Design review of a nanobody against a Leeia DUF2218 protein

The target was a DUF2218 domain-containing protein from Leeia, and the sequence used may represent one domain of it.

Target sequence: MTIMLQSEAIVQTSEASRLLFKLCKHFARKIDVQFDERQARACFPWGGCHMQATAEDLVFRCQASSEDNLQQLQTVLQAHLELLTRKVPLTCCWSQPLDLS

The binder was a nanobody (VHH) of 121 residues. Its numbering here is sequential along the chain, as is the target's, and follows no antibody scheme.

Starting sequence: QVQLVESGGGLVQAGGSLRLSCTASGYTLNIIAMAWYRQAPGKERELVAAIYDDDSTDYADSVKGRFTISRDNTKNTVSLQMDSLKPEDTAVYYCNAAQEHGRSLPIEYFWGQGTQVTVSS

Predicted structure:
Amino acid sequence: MTIMLQSEAIVQTSEASRLLFKLCKHFARKIDVQFDERQARACFPWGGCHMQATAEDLVFRCQASSEDNLQQLQTVLQAHLELLTRKVPLTCCWSQPLDLS
Amino acid sequence: QVQLVESGGGLVQAGGSLRLSCTASGYTLNIIAMAWYRQAPGKERELVAAIYDDDSTDYADSVKGRFTISRDNTKNTVSLQMDSLKPEDTAVYYCNAAQEHGRSLPIEYFWGQGTQVTVSS
């Protein structure tokens, strides 16, 4: 049985689609990312991330095979979001990891 | 380590122009954003303008249409063209760089020493 941990962050912003697009365009230079203005699927070395943009929320849903890998993925996403939101700072509030195994 | 050196600050009359420049040196691989911040006496440091590795930009509302951030071909030198300067633009201006380590790993921020811009009425 492969361990699979999931964590989610919901970021309230009216700029969700713009932020999703900028994050994905950046990550796509380095990893496999499929995205449009509303959804994304990104394959990081530590795990996967699905992203969704609505009119009012940017949602990250991350999956990884260990707590260390999940934390690394969360850290990368938060740092890049923070870089893009320095005008009006936004931070992720991650849910407690959920074991999906 | 990344070192940032600013130049171009000074005294100028309201309505005038200045151009700030900042050059990154040292280990400059993977600088994914450069920016200008400013801090006036008694105020918090604020973002003025940022430029990213895809050449997209962000500006503070107070400087839109008056200030222009740009980067050279190497992406290690950033400039801030400041036109139509106002006394409220008086501040110490700081260069900032964001460096990404490895593949999408932590972002480290570096700061210059700051350069004074003074706009007289």
């Amino acid at each position: 049985m492969t361990i699979m941990l999931q964590s989610e962050a919901i970021v309230q912003t009216s700029e969700a689609s713009r932020l999703l697009f900028k994050l994905c365009k950046h990550f796509a230079r380095k990893i496999d990312v499929q995205f449009d203005e509303r959804q994304a699927r990104a394959c990081f070395p530590w795990g996967g991330c699905h992203m969704q943009a609505t009119a009012e929320d940017l949602v990250f849903r991350c999956q990884a095979s260990s707590e260390d890998n999940l934390q690394q993925l969360q850290t990368v996403l938060q740092a890049h979001l923070e870089l893009l939101t320095r005008k009006v700072p936004l931070t992720c509030c991650w849910s407690q990891p959920l074991d999906l195994s | 380590q990344v070192q940032l050196v600013e130049s171009g600050g000074g005294l100028v009359q309201a309505g005038g122009s200045l151009r700030l420049s900042c050059t990154a040196s040292g280990y400059t691989l993977n600088i994914i954003a450069m920016a200008w911040y400013r801090q006036a006496p008694g105020k918090e440091r604020e973002l003025v303008a940022a430029i990213y590795d895809d050449d997209s930009t962000d500006y503070a509302d107070s400087v839109k249409g008056r200030f222009t951030i740009s980067r050279d071909n190497t992406k290690n030198t950033v400039s801030l063209q400041m036109d139509s300067l106002k006394p409220e633009d008086t501040a110490v201006y700081y260069c900032n760089a964001a460096q990404e380590h490895g593949r999408s790993l932590p972002i480290e921020y570096f700061w210059g020493q700051g350069t004074q811009v003074t706009v007289s009425s």

The site on the target was mostly helical. One stretch presented Lys22, His26, Phe27, Arg29 and Lys30, and another presented Gln72, Thr75, Val76, Ala79, His80, Leu83 and Leu84. Phe44 on a strand and Trp46, Arg86 and Lys87 in loops completed a surface that mixed hydrophobic and basic side chains.

All structures and effects described here were computed from models of the interface, and none was measured. Each step mutated the parent sequence, meaning the best design up to then, and was compared with it. Mutations always refer to the binder.

The first step, Asn96Arg, was predicted to be very harmful. Asn96, at the base of CDR3, had made a hydrogen bond to the target's Arg86, and with arginine in its place the complex could not be modelled reliably. A long, positively charged side chain facing another arginine would plausibly bring both repulsion and crowding.

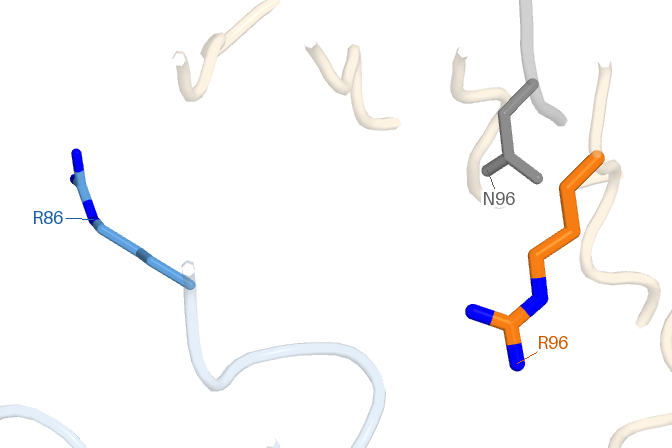
Asn96Arg is shown near target Arg86, with the old side chain in gray, the new one in orange and target residues in blue. The close-ups each come from a single predicted structure, whose polar contacts are dashed; a bond that most other predictions lack is treated as absent in the text.

With Glu100Gln, computed binding went down sharply. Glu100 in CDR3 had formed hydrogen bonds to the target's His26 and His80 and a salt bridge to its Lys30. Glutamine kept only the bond to His80, and new contacts from binder Leu105 to target Lys30 and Phe44 did not compensate. Since glutamine is nearly the same shape as glutamate, the negative charge appeared to matter.

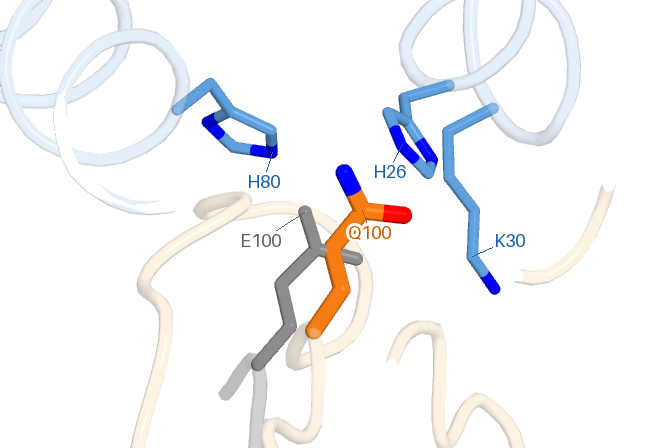
Glu100Gln is shown with target His26, Lys30 and His80.

Asp58Glu was predicted to be harmless, though it brought no gain. This CDR2 residue grazed the target's Arg18 and Leu84 as aspartate, and Leu84 and Lys87 as glutamate. The longer acid formed no firm contact, and the parent sequence was kept.

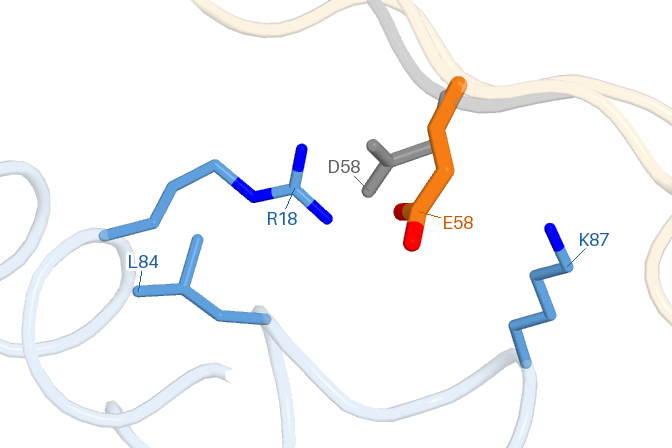
Asp58Glu is shown with target Arg18, Leu84 and Lys87.

Asp53Glu + Ile107Trp ranked far lower. In CDR2, Glu53 preserved the salt bridge to the target's Arg29 and added a hydrogen bond to His26. In CDR3, Trp107 lay against target Ala79, His80 and Leu83, as isoleucine had, but binder Tyr109 lost its contact with Leu83. The bulky indole may have displaced its neighbour, although neither mutation was tested alone.

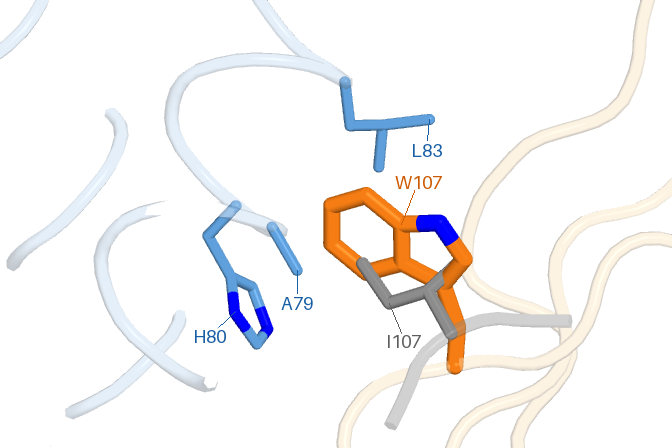
Ile107Trp is shown with target Ala79, His80 and Leu83.

The predicted effect of Glu100Thr + Ser104Asp was negative. Threonine only brushed the target's His26 and His80 and gave up the salt bridge to Lys30. Further along CDR3, Asp104 settled against target Trp46, where serine had made only glancing contact. Binder Ala98 also reached target Leu83, and Leu105 reached Lys30 and Phe44. Losing the glutamate was a likely cost, given the Glu100Gln result, but the share of Asp104 remained unknown.

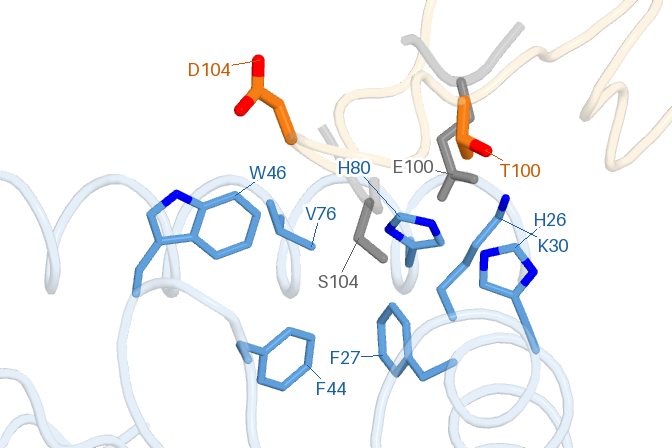
Glu100Thr + Ser104Asp is shown with target residues including His26, Lys30, Trp46 and His80.

Asp53Pro + Glu100Asp gave a much poorer predicted binder. Proline lost the salt bridge to the target's Arg29 and merely skimmed His26. Asp100 still paired with target Lys30 but bonded to neither histidine, while the backbone of binder Ser104 gained a hydrogen bond to target Gln72. The contacts suggested that position 100 needed reach as well as charge, though proline could also have strained CDR2.

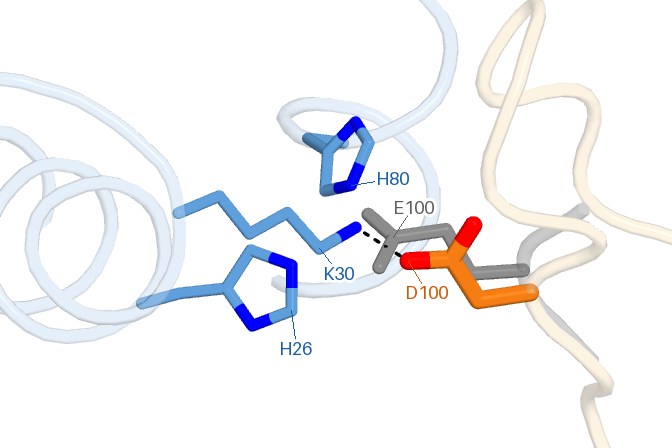
Glu100Asp is shown with target His26, Lys30 and His80.

Tyr109His lowered computed binding. Tyr109, at the end of CDR3, had rested against the target's Leu83, whereas histidine made only faint contact with Leu83 and Arg86. The smaller, more polar ring probably covered the leucine less well. Binder Leu105 picked up target Phe27, Lys30 and Phe44 without making up the difference.

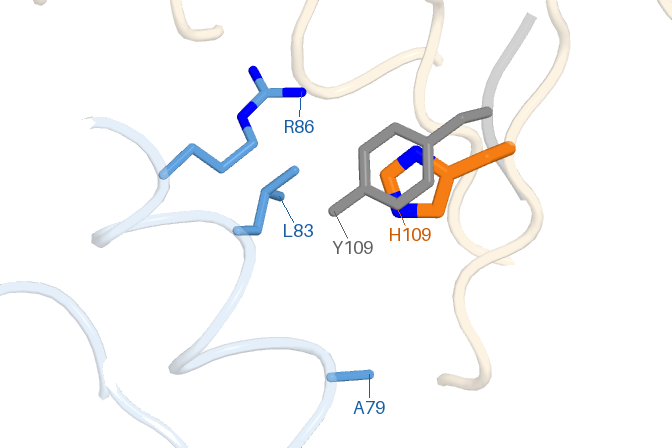
Tyr109His is shown with target Ala79, Leu83 and Arg86.

Tyr52Ala + Asp54Leu, both in CDR2, was predicted to be harmful. Tyr52 had hydrogen-bonded to the backbone of the target's Leu83 and leaned on Leu84, and alanine held no lasting contact. Leu54 lay along target Lys25, where aspartate had only loosely approached the basic side chains, and binder Asp53 gained a hydrogen bond to target His26. Removing the ring was a plausible cause, but the pair could not establish it.

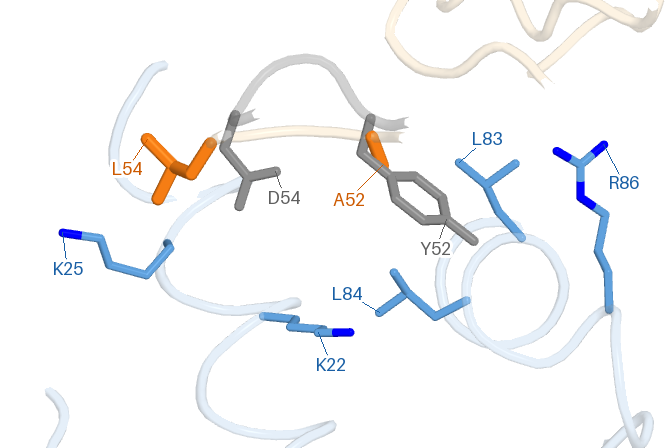
Tyr52Ala + Asp54Leu is shown with target Lys22, Lys25, Leu83, Leu84 and Arg86.

Tyr52Leu, made alone, ranked lower too. Leucine lost the bond to the target backbone and only grazed Lys22 and Leu84. New contacts from the backbone of binder Ser104 to target Gln72, and from Tyr109 to Arg86, did not offset this. Hydrophobicity alone seemed insufficient, but the step did not separate the tyrosine's ring from its hydroxyl.

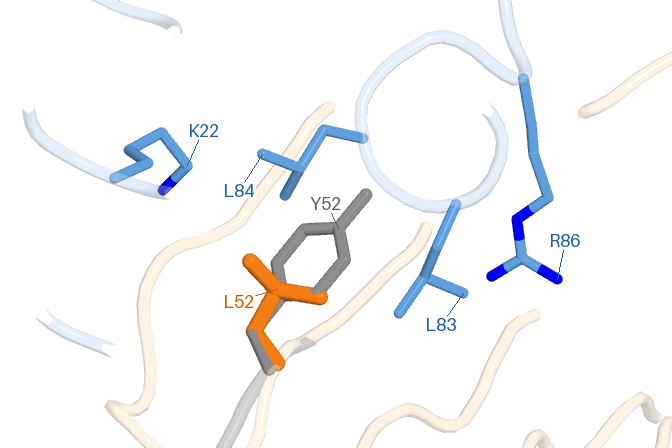
Tyr52Leu is shown with target Lys22, Leu83, Leu84 and Arg86.

Asp53Asn left computed binding essentially unchanged. The salt bridge to the target's Arg29 dwindled to a light touch, and the backbone of binder Ser104 bonded to target Gln72. Either the salt bridge contributed little, as is common for exposed ion pairs, or the new bond balanced its loss. The mutation was not carried forward.

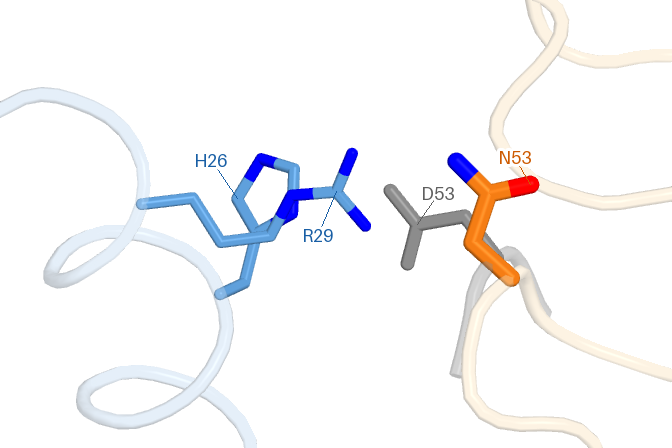
Asp53Asn is shown with target His26 and Arg29.

Asp53Asn + Asp58Leu had a strongly negative predicted effect. No trustworthy arrangement of the complex emerged, so the new contacts could not be read. Because Asp53Asn alone had been neutral, suspicion fell on Leu58 or on the combination. Asp58 had made only marginal contacts, but removing both acids may have left CDR2 poorly matched to the basic site.

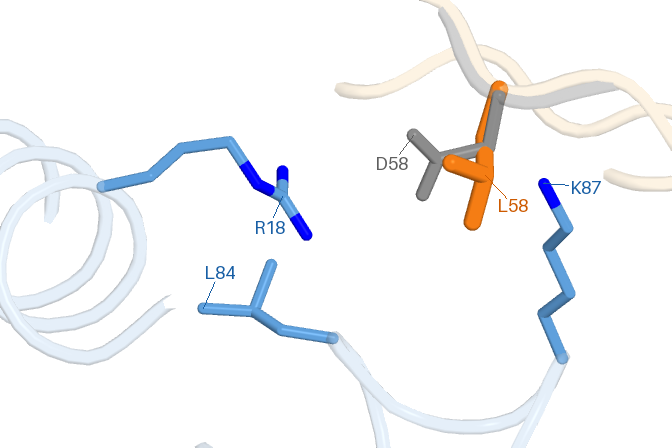
Asp58Leu is shown with target Arg18, Leu84 and Lys87, with the variant laid onto the earlier design's pose.

Leu105Ile was predicted to be helpful, and it became the parent sequence. Leu105 had lain against the target's Gln72, yet isoleucine made no consistent target contact. The gains appeared beside it in CDR3, where the backbone of Arg103 hydrogen-bonded to target Gln72 and Pro106 settled onto Thr75 and Val76. Isoleucine branches closer to the backbone than leucine does, and it may have favored a loop shape that seated its neighbours better.

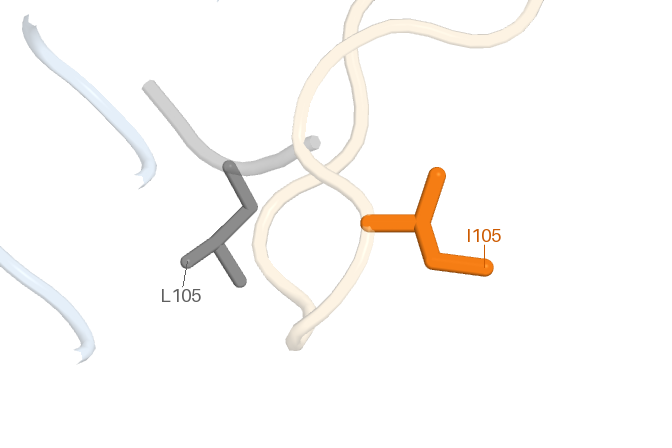
Leu105Ile is shown with the old binder laid onto the new pose and no target residue near enough to be drawn.

Against this new parent, Ser56Asp ranked about level and was not kept. In CDR2, a hydrogen bond to the target's Lys22 became a salt bridge to the same residue. Either small polar side chain seemed adequate, perhaps because the cost of taking a charge out of water cancelled the added attraction.

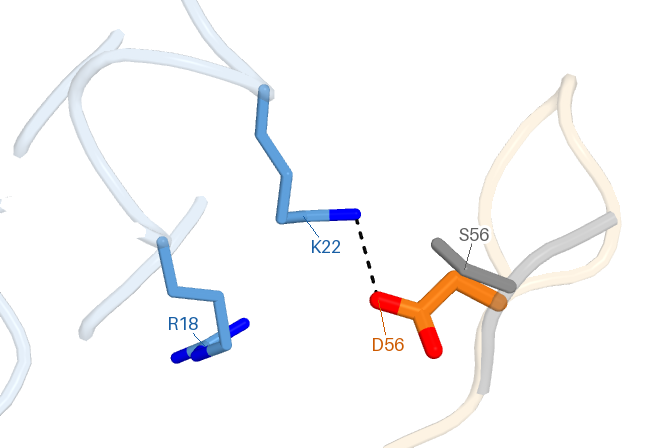
Ser56Asp is shown with target Arg18 and Lys22.

Computed binding fell steeply with Tyr59His + Tyr109Trp. The backbone of Tyr59 in CDR2 had hydrogen-bonded to the target's Lys87, which histidine scarcely reached. Trp109 kept contact with target Leu83 and added Arg86, but the recently gained contacts of binder Arg103 and Pro106 with Gln72, Thr75 and Val76 disappeared. The larger ring may have shifted CDR3, though either mutation could have been responsible.

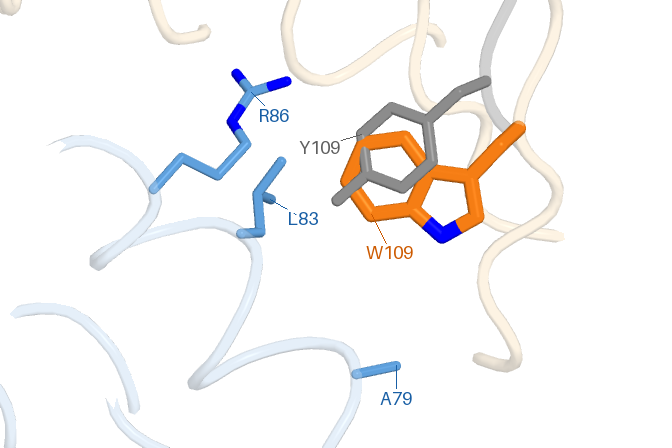
Tyr109Trp is shown with target Ala79, Leu83 and Arg86.

Asp53Asn, now on the Ile105 parent, was again predicted to be harmless. Here Asp53 had a hydrogen bond to the target's His26 as well as close contact and a salt bridge with Arg29. Asparagine retained only a slight touch on Arg29 and nothing was gained elsewhere, which suggested that these interactions carried little net weight. The parent sequence kept its aspartate.

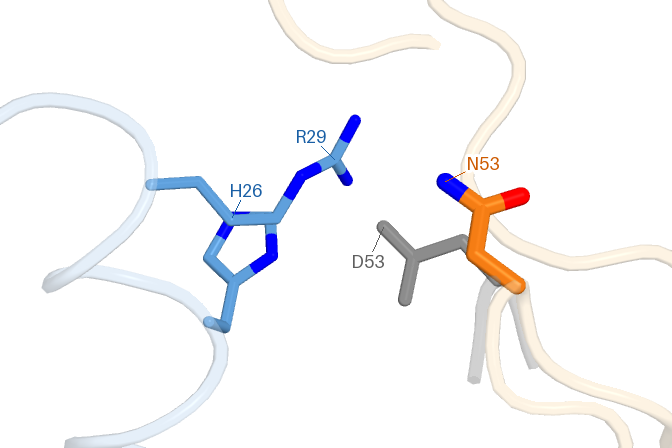
Asp53Asn in the Ile105 background is shown with target His26 and Arg29.

Asp58Glu + Pro106Leu gave a better predicted binder, and both mutations entered the parent sequence. Glu58 remained peripheral, brushing the target's Leu84 and Lys87. Leu106 kept proline's contacts with target Thr75 and Val76, though not with Ala79. Around it, binder Ile105 now met target Trp46, Glu100 lay closer along Lys30, and Ser104 took over from Arg103 the backbone bond to Gln72. Asp58Glu had been neutral on the earlier parent, so a CDR3 rearrangement allowed by replacing the rigid proline was the likelier cause, but Pro106Leu was never tried alone.

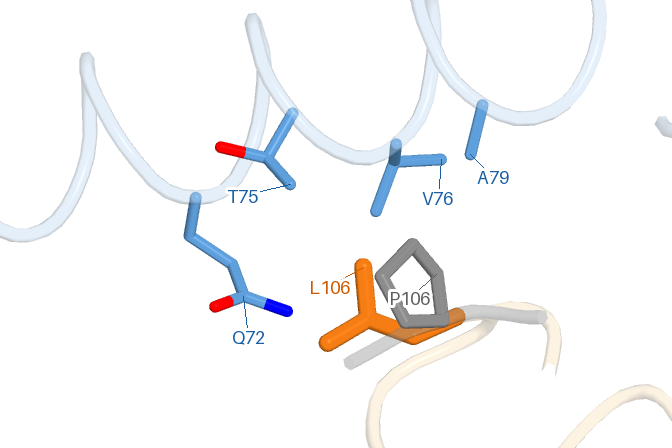
Pro106Leu is shown with target Gln72, Thr75, Val76 and Ala79.

Ile32Thr + Asp54Glu ranked lower than the updated parent. Ile32 in CDR1 had sat against the target's His26 and Leu83, and the smaller, polar threonine hardly reached them. Asp54 had by now formed a salt bridge with target Lys22, which glutamate did not maintain. Binder Ile107 also lost contact with Leu83. Thinner hydrophobic cover and the missing ion pair were both plausible costs.

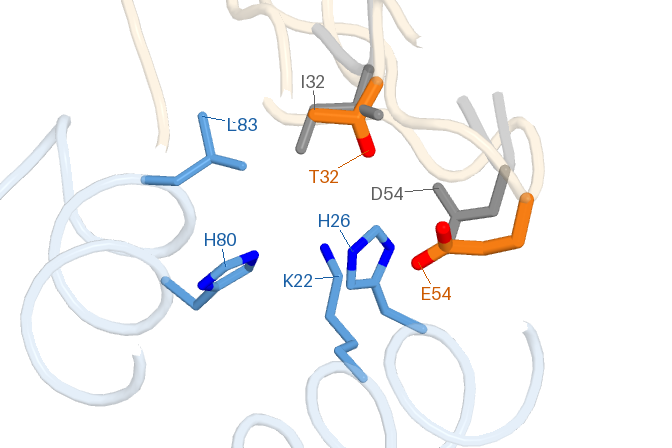
Ile32Thr + Asp54Glu is shown with target Lys22, His26, His80 and Leu83.

Ile32Leu + Tyr109Pro was predicted to be severely harmful. Leu32 preserved the contacts with the target's His26 and Leu83, but Pro109 no longer engaged the target. Binder Ser104 and Leu106 also came away from target Gln72, Thr75 and Val76. New contacts from binder Tyr37 to target Arg86, and from Gly102 and Ile105 to Lys30, did not rescue the design. Proline, which removed the ring and constrained the backbone, was the more probable cause, although it was not isolated.

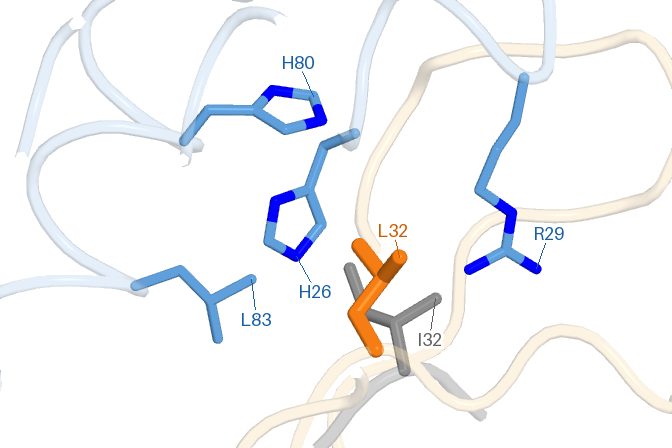
Ile32Leu is shown with target His26, Arg29, His80 and Leu83.

Tyr52Phe + Tyr59Leu made no appreciable difference to computed binding and was not adopted. Phe52 lost the hydrogen bond to the target backbone but stayed against Leu83 and Leu84. Leu59 kept the bond to target Lys87, which ran through the binder's main chain, and framework Tyr37 gained a hydrogen bond and close contact with target Arg86. Set beside Tyr52Leu, this suggested that the ring at position 52 mattered more than the hydroxyl, although the other changes could have masked a small loss.

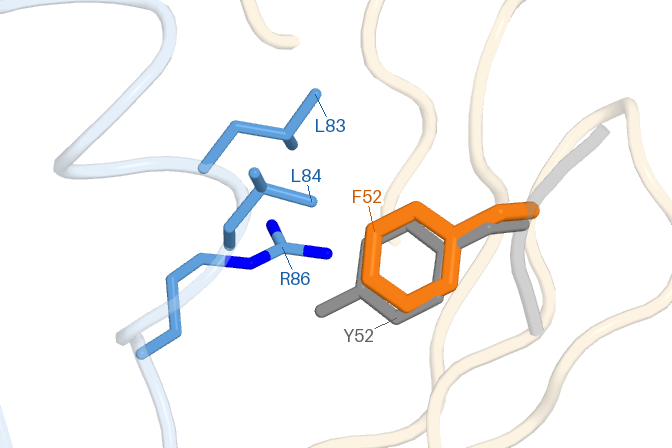
Tyr52Phe is shown with target Leu83, Leu84 and Arg86.

The best design overall carried Asp58Glu + Leu105Ile + Pro106Leu. It ranked far higher than the starting nanobody in predicted binding, and its interface was modelled with confidence.

Final sequence: QVQLVESGGGLVQAGGSLRLSCTASGYTLNIIAMAWYRQAPGKERELVAAIYDDDSTEYADSVKGRFTISRDNTKNTVSLQMDSLKPEDTAVYYCNAAQEHGRSILIEYFWGQGTQVTVSS

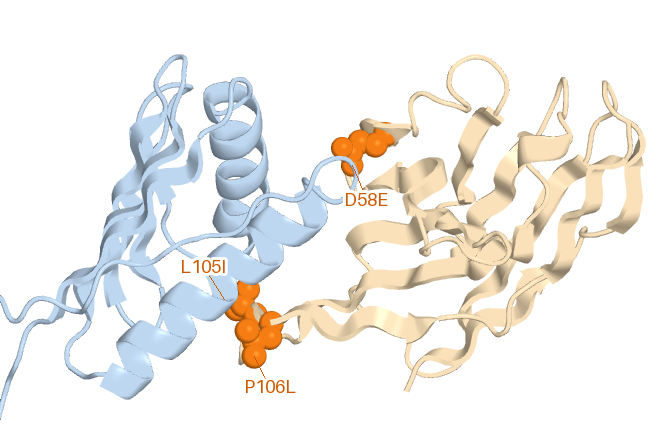
The whole final complex is shown with the target in pale blue, the binder in pale orange and the side chains that differ from the start as orange spheres.

For this target, the predictions favored hydrophobic cover around Leu83, supplied by binder Ile32, Tyr52, Ile107 and Tyr109. Position 52 appeared to need an aromatic ring, and no replacement tried at 109 matched tyrosine. Among the polar contacts, they favored glutamate at 100, with the charge and length to engage target His26, Lys30 and His80 together, and the small, neutral Asn96 facing target Arg86. The predicted gains came with changes in CDR3, where Ile105 and Leu106 ended up against target Trp46, Thr75 and Val76, and the Ser104 backbone bonded to Gln72.

The CDR2 positions facing the basic residues were more forgiving in the models, accepting asparagine at 53, aspartate at 56 and glutamate at 58, while leucine at 59 preserved the backbone bond to target Lys87. The predictions argued against arginine at 96, a neutral side chain at 100, leucine at 52, histidine at 109, and removing the acids at 53 and 58 together. Less certainly, because these came only in pairs, they also disfavored aspartate at 100, threonine at 32, tryptophan at 107 or 109, and proline at 53 or 109.